# A minibinder against a DUF371 protein

The target is a DUF371 domain-containing protein from Euryarchaeota, and the sequence shown may be just one domain of it. Its binding site combines a largely nonpolar surface of strands, a nearby helix and the loops around them.

Target sequence: MGIIMNGVPLRSGQFRSDMTLTERTILTETIRCRGHRNVLSLHPGTFMITKDLHLTCKGDCIIAIGADKGAADLSPAFRKALSTDDAILFTKLTCRGISVTALSCGSAGMTLLHPTDLVWRKSTYVCGRTVGIGSDLAAKDLPCELVDYLRNGEELLVEMTVSTGGYEGHDQATAALNPFPAS

The starting binder has 71 residues and three helices: QSDRIYSAAINILKLLQVFGENSPDFLKRLLKRFGKKFKKAAKGTSDDKERKKIWKAKKLFRRNINEFIRR

Backbone model:
């Protein structure tokens, strides 16, 4: 099989025999929450979701409230995967059919023990609520149409998908990235 | 250091394969962000042979992402 494909080559000899895209290397969590009339979505460095139901206009990083999960509620397997330095996290935010996806990284320093909050940060700062660092999006980067729906109190679906356990060394990575392996 | 860029690139491609919907805007941001990371990794190595390997990996990663964009 030529390897271009929908992403990563799956040939056993080059992507590791028996490697699978199962829960041991790729895991998903879903969080349901909602917007609030006081959502500003103006914070330049973070976005945040919380189980709390209260939001004043002072919370410019909070984009949704009433979440059914905080950081500590993520499954043990998901938390373990995210707490690695090679973890990559996609976070898809969907409200009323408008979606945006943020790219961020995990970290071995993540404890994920905060009972109510989840924070994605452009920086590398980690605390108990941090679920993503090096994020390419913060609150101010969300599409205006999405934020308008959030200000109407609409439901936000958050889909977090983490992958970890990538290849070590250049030769394995180059082989996995090559859609047309030699010979 | 440079090994993390390879692992991150592979993890991104694994996620793209199973992640259902991939907007062109998201994929373009991936290319820009990882282009910068590959360039930084190449500048951070003193070995010309390793630097050439990093450039090759960047080219292959870009090709893979561009295939997703065409779909």
């Amino acid at each position: 099989m030529g390897i271009i494909m929908n992403g990563v080559p799956l040939r056993s000899g080059q992507f590791r025999s028996d490697m699978t895209l199962t829960e041991r290397t790729i895991l998903t969590e879903t969080i349901r929450c909602r917007g609030h009339r006081n959502v500003l979505s103006l914070h330049p460095g973070t976005f945040m979701i919380t189980k709390d139901l209260h939001l004043t206009c002072k919370g410019d990083c909070i984009i949704a409230i009433g979440a059914d999960k905080g950081a500590a509620d993520l499954s043990p397997a998901f938390r373990k995967a995210l707490s690695t330095d090679d973890a990559i996290l996609f976070t898809k935010l969907t409200c009323r059919g408008i979606s945006v996806t943020a790219l961020s990284c995990g970290s071995a320093g993540m404890t994920l023990l905060h009972p109510t909050d989840l924070v994605w940060r452009k920086s590398t700062y980690v605390c108990g609520r941090t679920v993503g660092i090096g994020s390419d999006l913060a609150a101010k980067d969300l599409p205006c149409e999405l934020v308008d729906y959030l200000r109407n109190g609409e439901e936000l679906l958050v889909e977090m998908t983490v992958s970890t356990g990538g290849y070590e060394g250049h030769d394995q990575a180059t082989a996995a990235l090559n859609p047309f392996p030699a010979s | 250091q440079s090994d993390r860029i390879y692992s991150a690139a592979i993890n991104i491609l694994k996620l793209l394969q199973v992640f259902g919907e991939n907007s062109p805007d998201f994929l373009k941001r991936l290319l820009k962000r990882f282009g910068k990371k590959f360039k930084k990794a190449a500048k951070g190595t003193s070995d010309d042979k390793e630097r050439k390997k990093i450039w090759k990996a960047k080219k292959l990663f870009r090709r893979n992402i561009n295939e997703f964009i065409r779909r």

All structures and outcomes here are computed, and none has been checked by experiment. Each variant is made from the best design so far and compared with it. Swaps are always in the binder, and the residues they contact are the target's.

## Helix 1 and its neighbors

What happens with N11H and F19L, both in helix 1? N11 packs against I88, S163 and T164 and hydrogen-bonds to S163 and the D86 backbone, while F19 lies on F90, K92, T101 and T161. The variant is a better predicted binder, and both swaps carry forward. In a shifted pose, H11 gives up D86 but keeps the other partners and adds G165 and Y167, while L19 retains only T161. Histidine may help by pairing a hydrogen bond with a broader packing surface, though neither swap is tested alone.

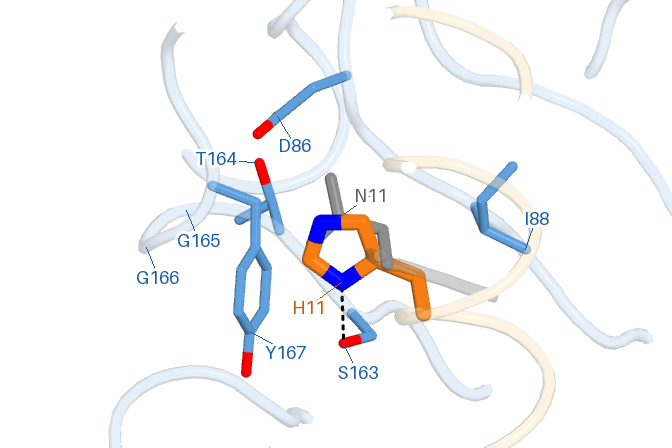
N11H beside target D86, I88, S163, T164, G165 and Y167, with the old side chain gray, the new one orange and target residues blue. Dashes in these pictures mark polar contacts in a single prediction; a bond that most other predictions lack is treated as absent in the text.

How about A9N in helix 1 with K53Q in helix 3? A9 grazes L177, and K53 has no lasting contact at this stage. The calculation strongly disfavors the pair. The binder adopts a different pose, with N9 finding no steady partner and Q53 just brushing L177. Such slight contacts do not explain so large a loss.

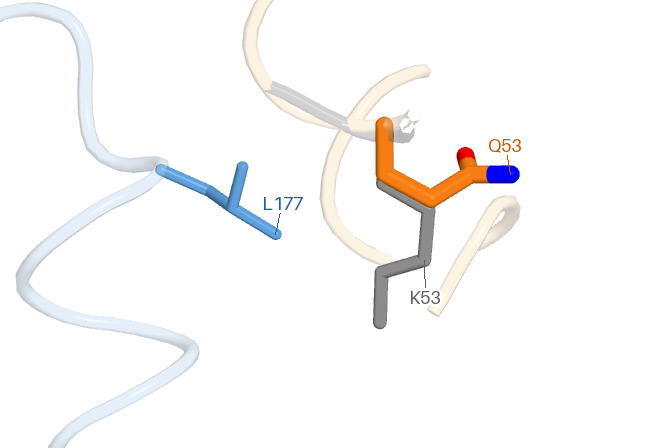
K53Q near target L177, with the old binder laid onto the new pose.

What do Q17R in helix 1 and S23D in the following loop do? Neither original residue holds a steady contact. These swaps are predicted to strengthen binding, and both are kept. R17 only skims A176 and D23 skims S99, but the pose shifts and the binder's K53 settles against H170. The benefit may therefore be indirect.

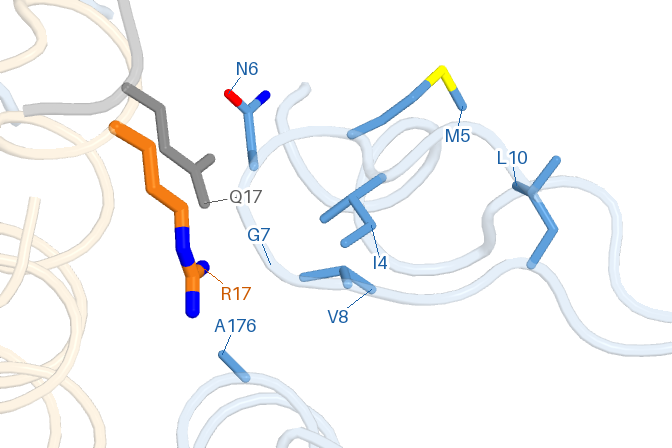
Q17R with target I4, M5, V8, L10 and A176.

## Facing the target's helix and strands

Suppose we make I10A in helix 1 and F26A in helix 2? I10 sits against Y167, A173, A176 and L177, and F26 covers F90, T101 and L103. The result is a much poorer predicted binder. The pose shifts, A10 loses steady contact, and A26 hardly reaches T101 and L103. Alanine is probably too small to cover these patches, although the cost cannot be divided between them.

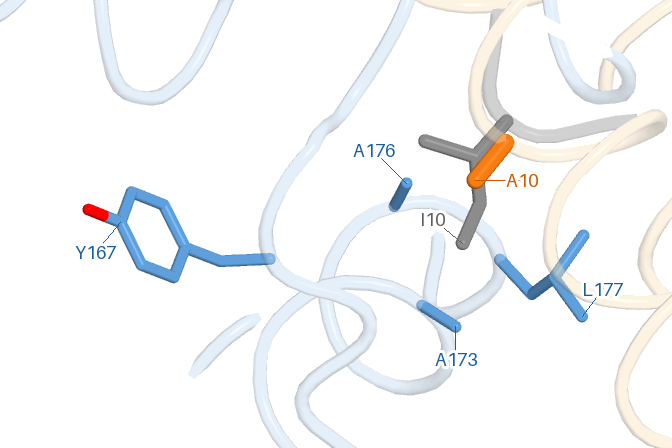
I10A with target Y167, A173, A176 and L177.

What follows from R29F in helix 2 and L60V in helix 3? R29 forms a salt bridge with D136, hydrogen-bonds to the T101 backbone and leans on L137, while L60 rests on L177 and N178. Binding is predicted to weaken sharply, and no reliable placement emerges. Phenylalanine cannot supply arginine's charge or hydrogen bonds, and valine reaches less far than leucine, so either could be responsible.

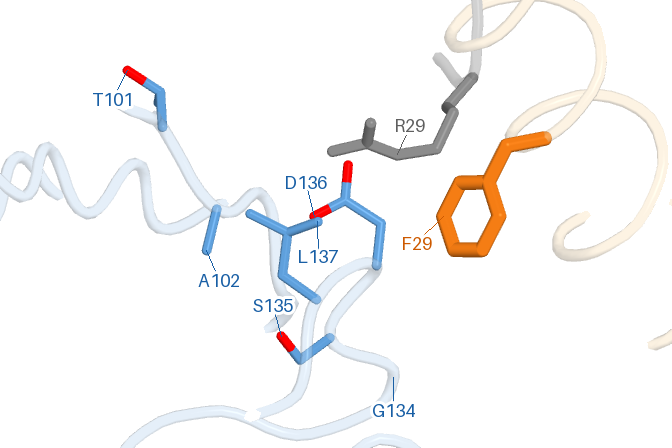
R29F with target T101, D136 and L137.

And K14L in helix 1 with A57F in helix 3? K14 lies near the like-charged R24, and A57 only brushes L177. Predicted binding is essentially unchanged, so neither swap is kept. L14 meets V8, and F57 spreads over H170, A173, T174 and L177, while the binder's I10 loses A176. Removing a possible repulsion and adding packing need not yield a net gain.

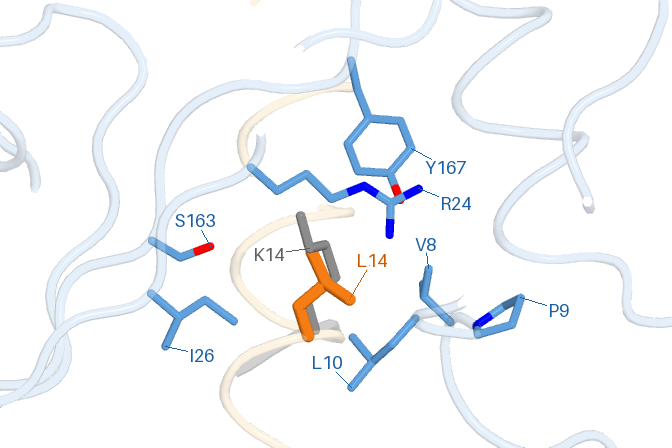
K14L with target V8, R24 and I26.

## The strand surface and its rim

How does the binder respond to L15H in helix 1 and K53G in helix 3? L15 nestles against I88, F90, T161 and S163, and K53 touches H170. This variant is heavily disfavored by the calculation. H15 trades I88 for I26, and G53 loses hold of H170. A polar ring may suit this strand surface poorly, but glycine can also destabilize a helix.

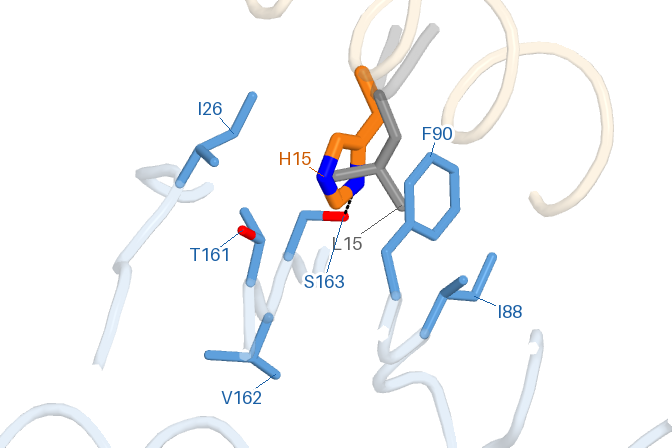
L15H with target I26, I88, F90, T161 and S163.

What if F26A is paired with R33M, also in helix 2? F26 lies across F90, T101 and L103, and R33 hydrogen-bonds to the G134 backbone. The pair is predicted to weaken binding greatly, leaving the binder's position uncertain. Losing the aromatic ring, the hydrogen bond or both could account for this.

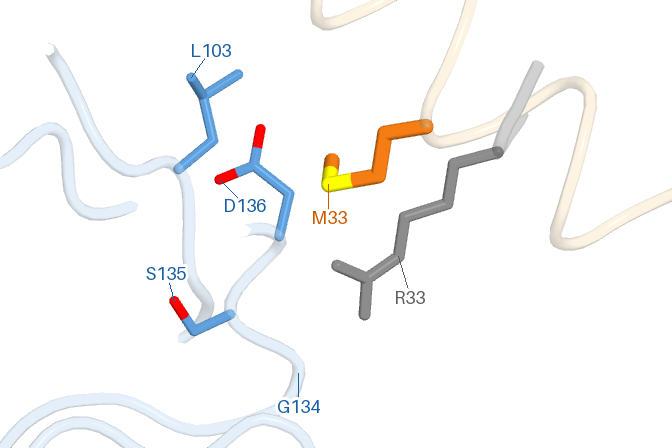
R33M with target L103, G134, S135 and D136.

And if R33M comes with V18E in helix 1? R33 again starts with its bond to G134, and V18 makes glancing contact with I26. The calculation rates this variant about level, and the best design so far stands. M33 packs against L103 and D136, and E18 against I26. Unless E18 compensates, the G134 bond is dispensable, which points to F26A as the main problem in the previous variant.

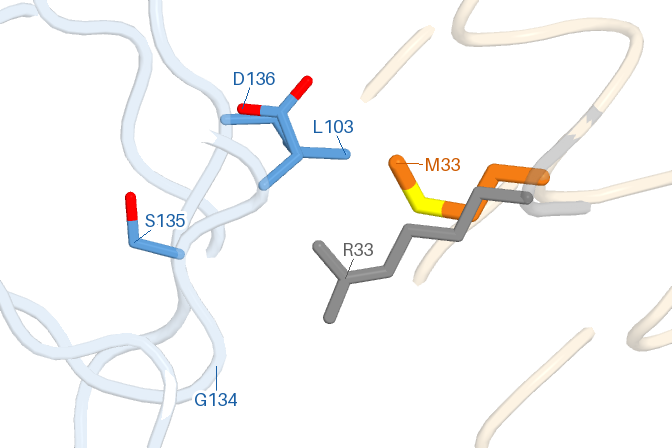
R33M, here accompanied by V18E, with target L103, G134, S135 and D136.

Where do S7H in helix 1 and E21L in the following loop lead? S7 rests against Y167, and E21 hydrogen-bonds to T101. They give a far poorer predicted binder. In the shifted pose, H7 meets the target's M19, the binder's L21 meets F90, and its I10 leaves Y167 and A173. Added bulk at position 7 or the lost hydrogen bond may have displaced helix 1.

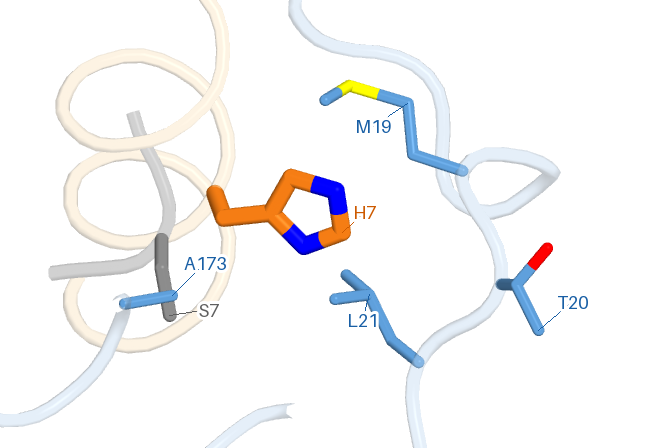
S7H with target M19, T20, L21 and A173, with the old binder laid onto the new pose.

## Along helix 1

What comes of L15K together with K53R in helix 3? L15 occupies its patch on I88, F90, T161 and S163, while K53 lies against H170. Predicted binding weakens severely, and the complex cannot be modelled with confidence. Since K53R preserves charge, the likelier cause is lysine's charge on a largely nonpolar surface.

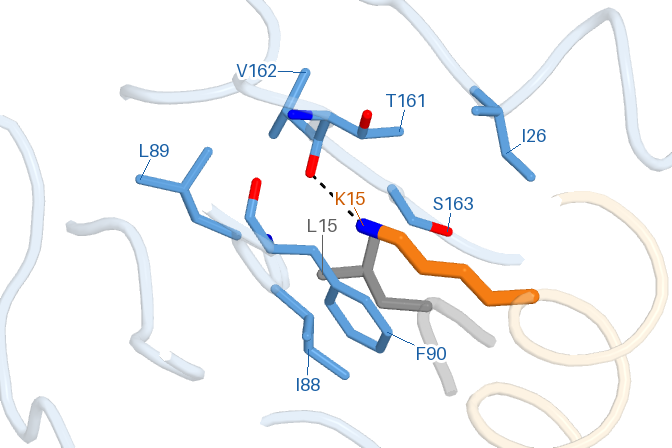
L15K with target I26, I88, F90, T161 and S163.

What about K14H and R17L? K14 sits close to the positive R24, and R17 skims A176. The variant is neither a better nor a poorer predicted binder, and it is set aside. H14 hydrogen-bonds to R24 and touches I3, while L17 packs against I3 and I4. These contacts, partly with the start of the target chain, seem to add little overall.

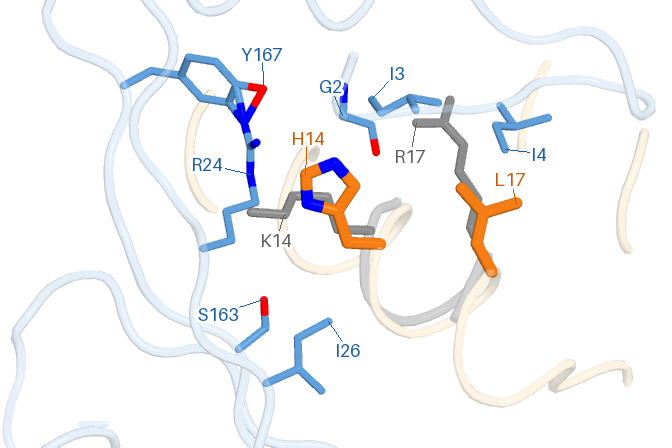
K14H and R17L with target I3, I4 and R24.

How do R4L and L15R fare? R4 by now only grazes D85, whereas L15 sits on I88, F90, T161 and S163. The calculation disfavors them by a wide margin and finds no dependable pose. Given how little R4 touches, the charge introduced at position 15 is the stronger suspect.

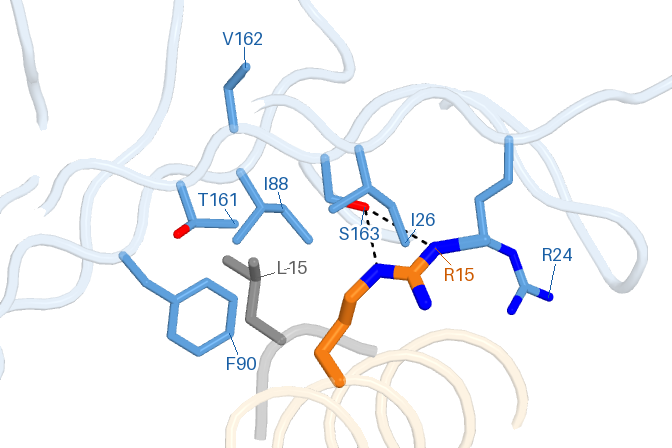
L15R with target R24, I26, I88, F90, T161 and S163.

What does L15K do alongside L16M? Both leucines touch F90, with L15 also reaching I88, T161 and S163. This is a much poorer predicted binder, again without a trustworthy pose. Methionine is a mild replacement for leucine. Position 15 is never changed alone, but large losses with histidine, lysine and arginine suggest that it needs a nonpolar side chain.

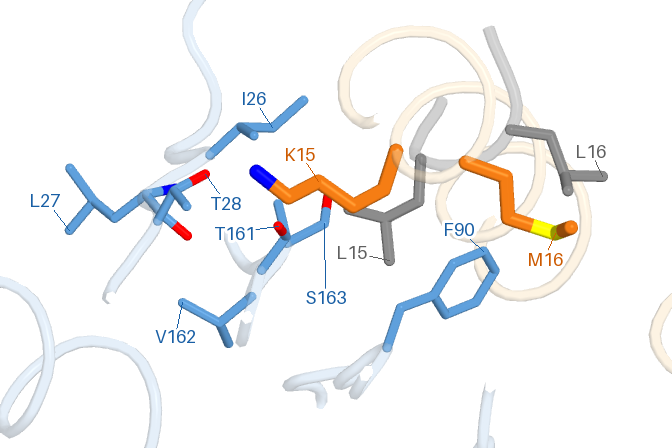
L15K and L16M with target I26, F90, T161 and S163, with the variant laid onto the earlier design's pose.

What is the effect of Y6I in helix 1 with F34L in helix 2? Y6 packs against H170 and A173, and F34 just reaches L103. The calculation favors this variant, and both swaps are kept. I6 retains A173, L34 still only brushes L103, and the binder's D3 gains a hydrogen bond to H170. Removing the tyrosine ring may let D3 approach, though F34L could also contribute.

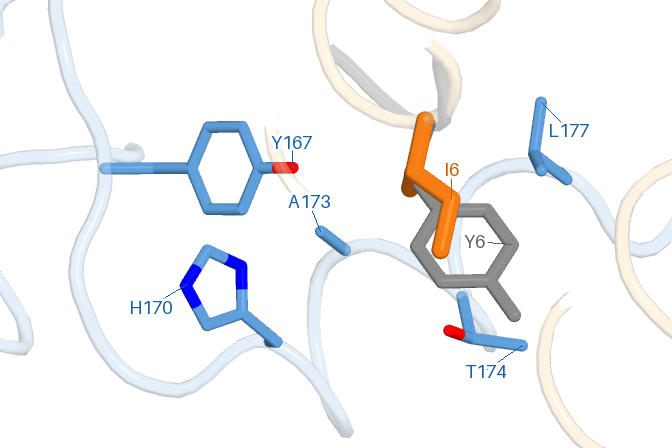
Y6I with target Y167, H170, A173, T174 and L177.

## The whole interface

The best design overall carries Y6I, N11H, Q17R, F19L, S23D and F34L. It is a far better predicted binder than the start, with a confidently modelled interface.

Final sequence: QSDRIISAAIHILKLLRVLGENDPDFLKRLLKRLGKKFKKAAKGTSDDKERKKIWKAKKLFRRNINEFIRR

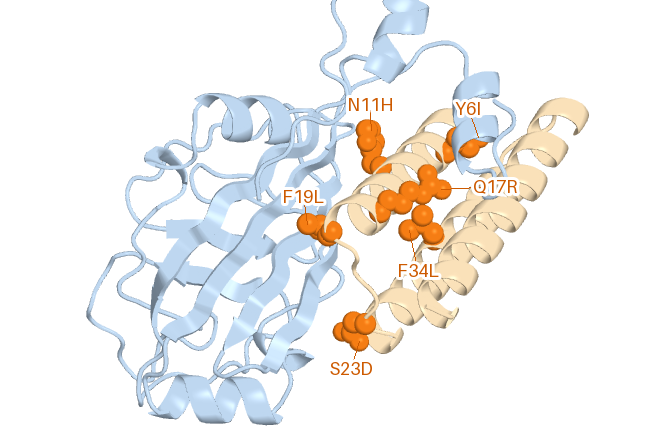
The final complex, with the target pale blue, the binder pale orange and side chains that differ from the start as orange spheres.

What does this target want from a binder? The predictions favor a nonpolar core, with the binder's L15 and F26 covering the strands around target F90, supported by its I12 and L16. The binder's I10 and L60 supply aliphatic packing around target L177. At the rim, the favored design places H11 to hydrogen-bond with target S163 and G165, E21 with target T101, and D3 with target H170, while R29 pairs with target D136. It also has a small side chain at position 7 and medium-sized nonpolar ones at 6, 19 and 34.

Because the swaps come in pairs, these preferences remain inferences. The predictions argue most clearly against polar or charged residues at binder position 15 and against trimming its F26, and more tentatively against shrinking its I10 or L60 or stripping the charge from its R29 or E21. Extra contacts from positions 14, 17 and 57 bring no clear predicted gain.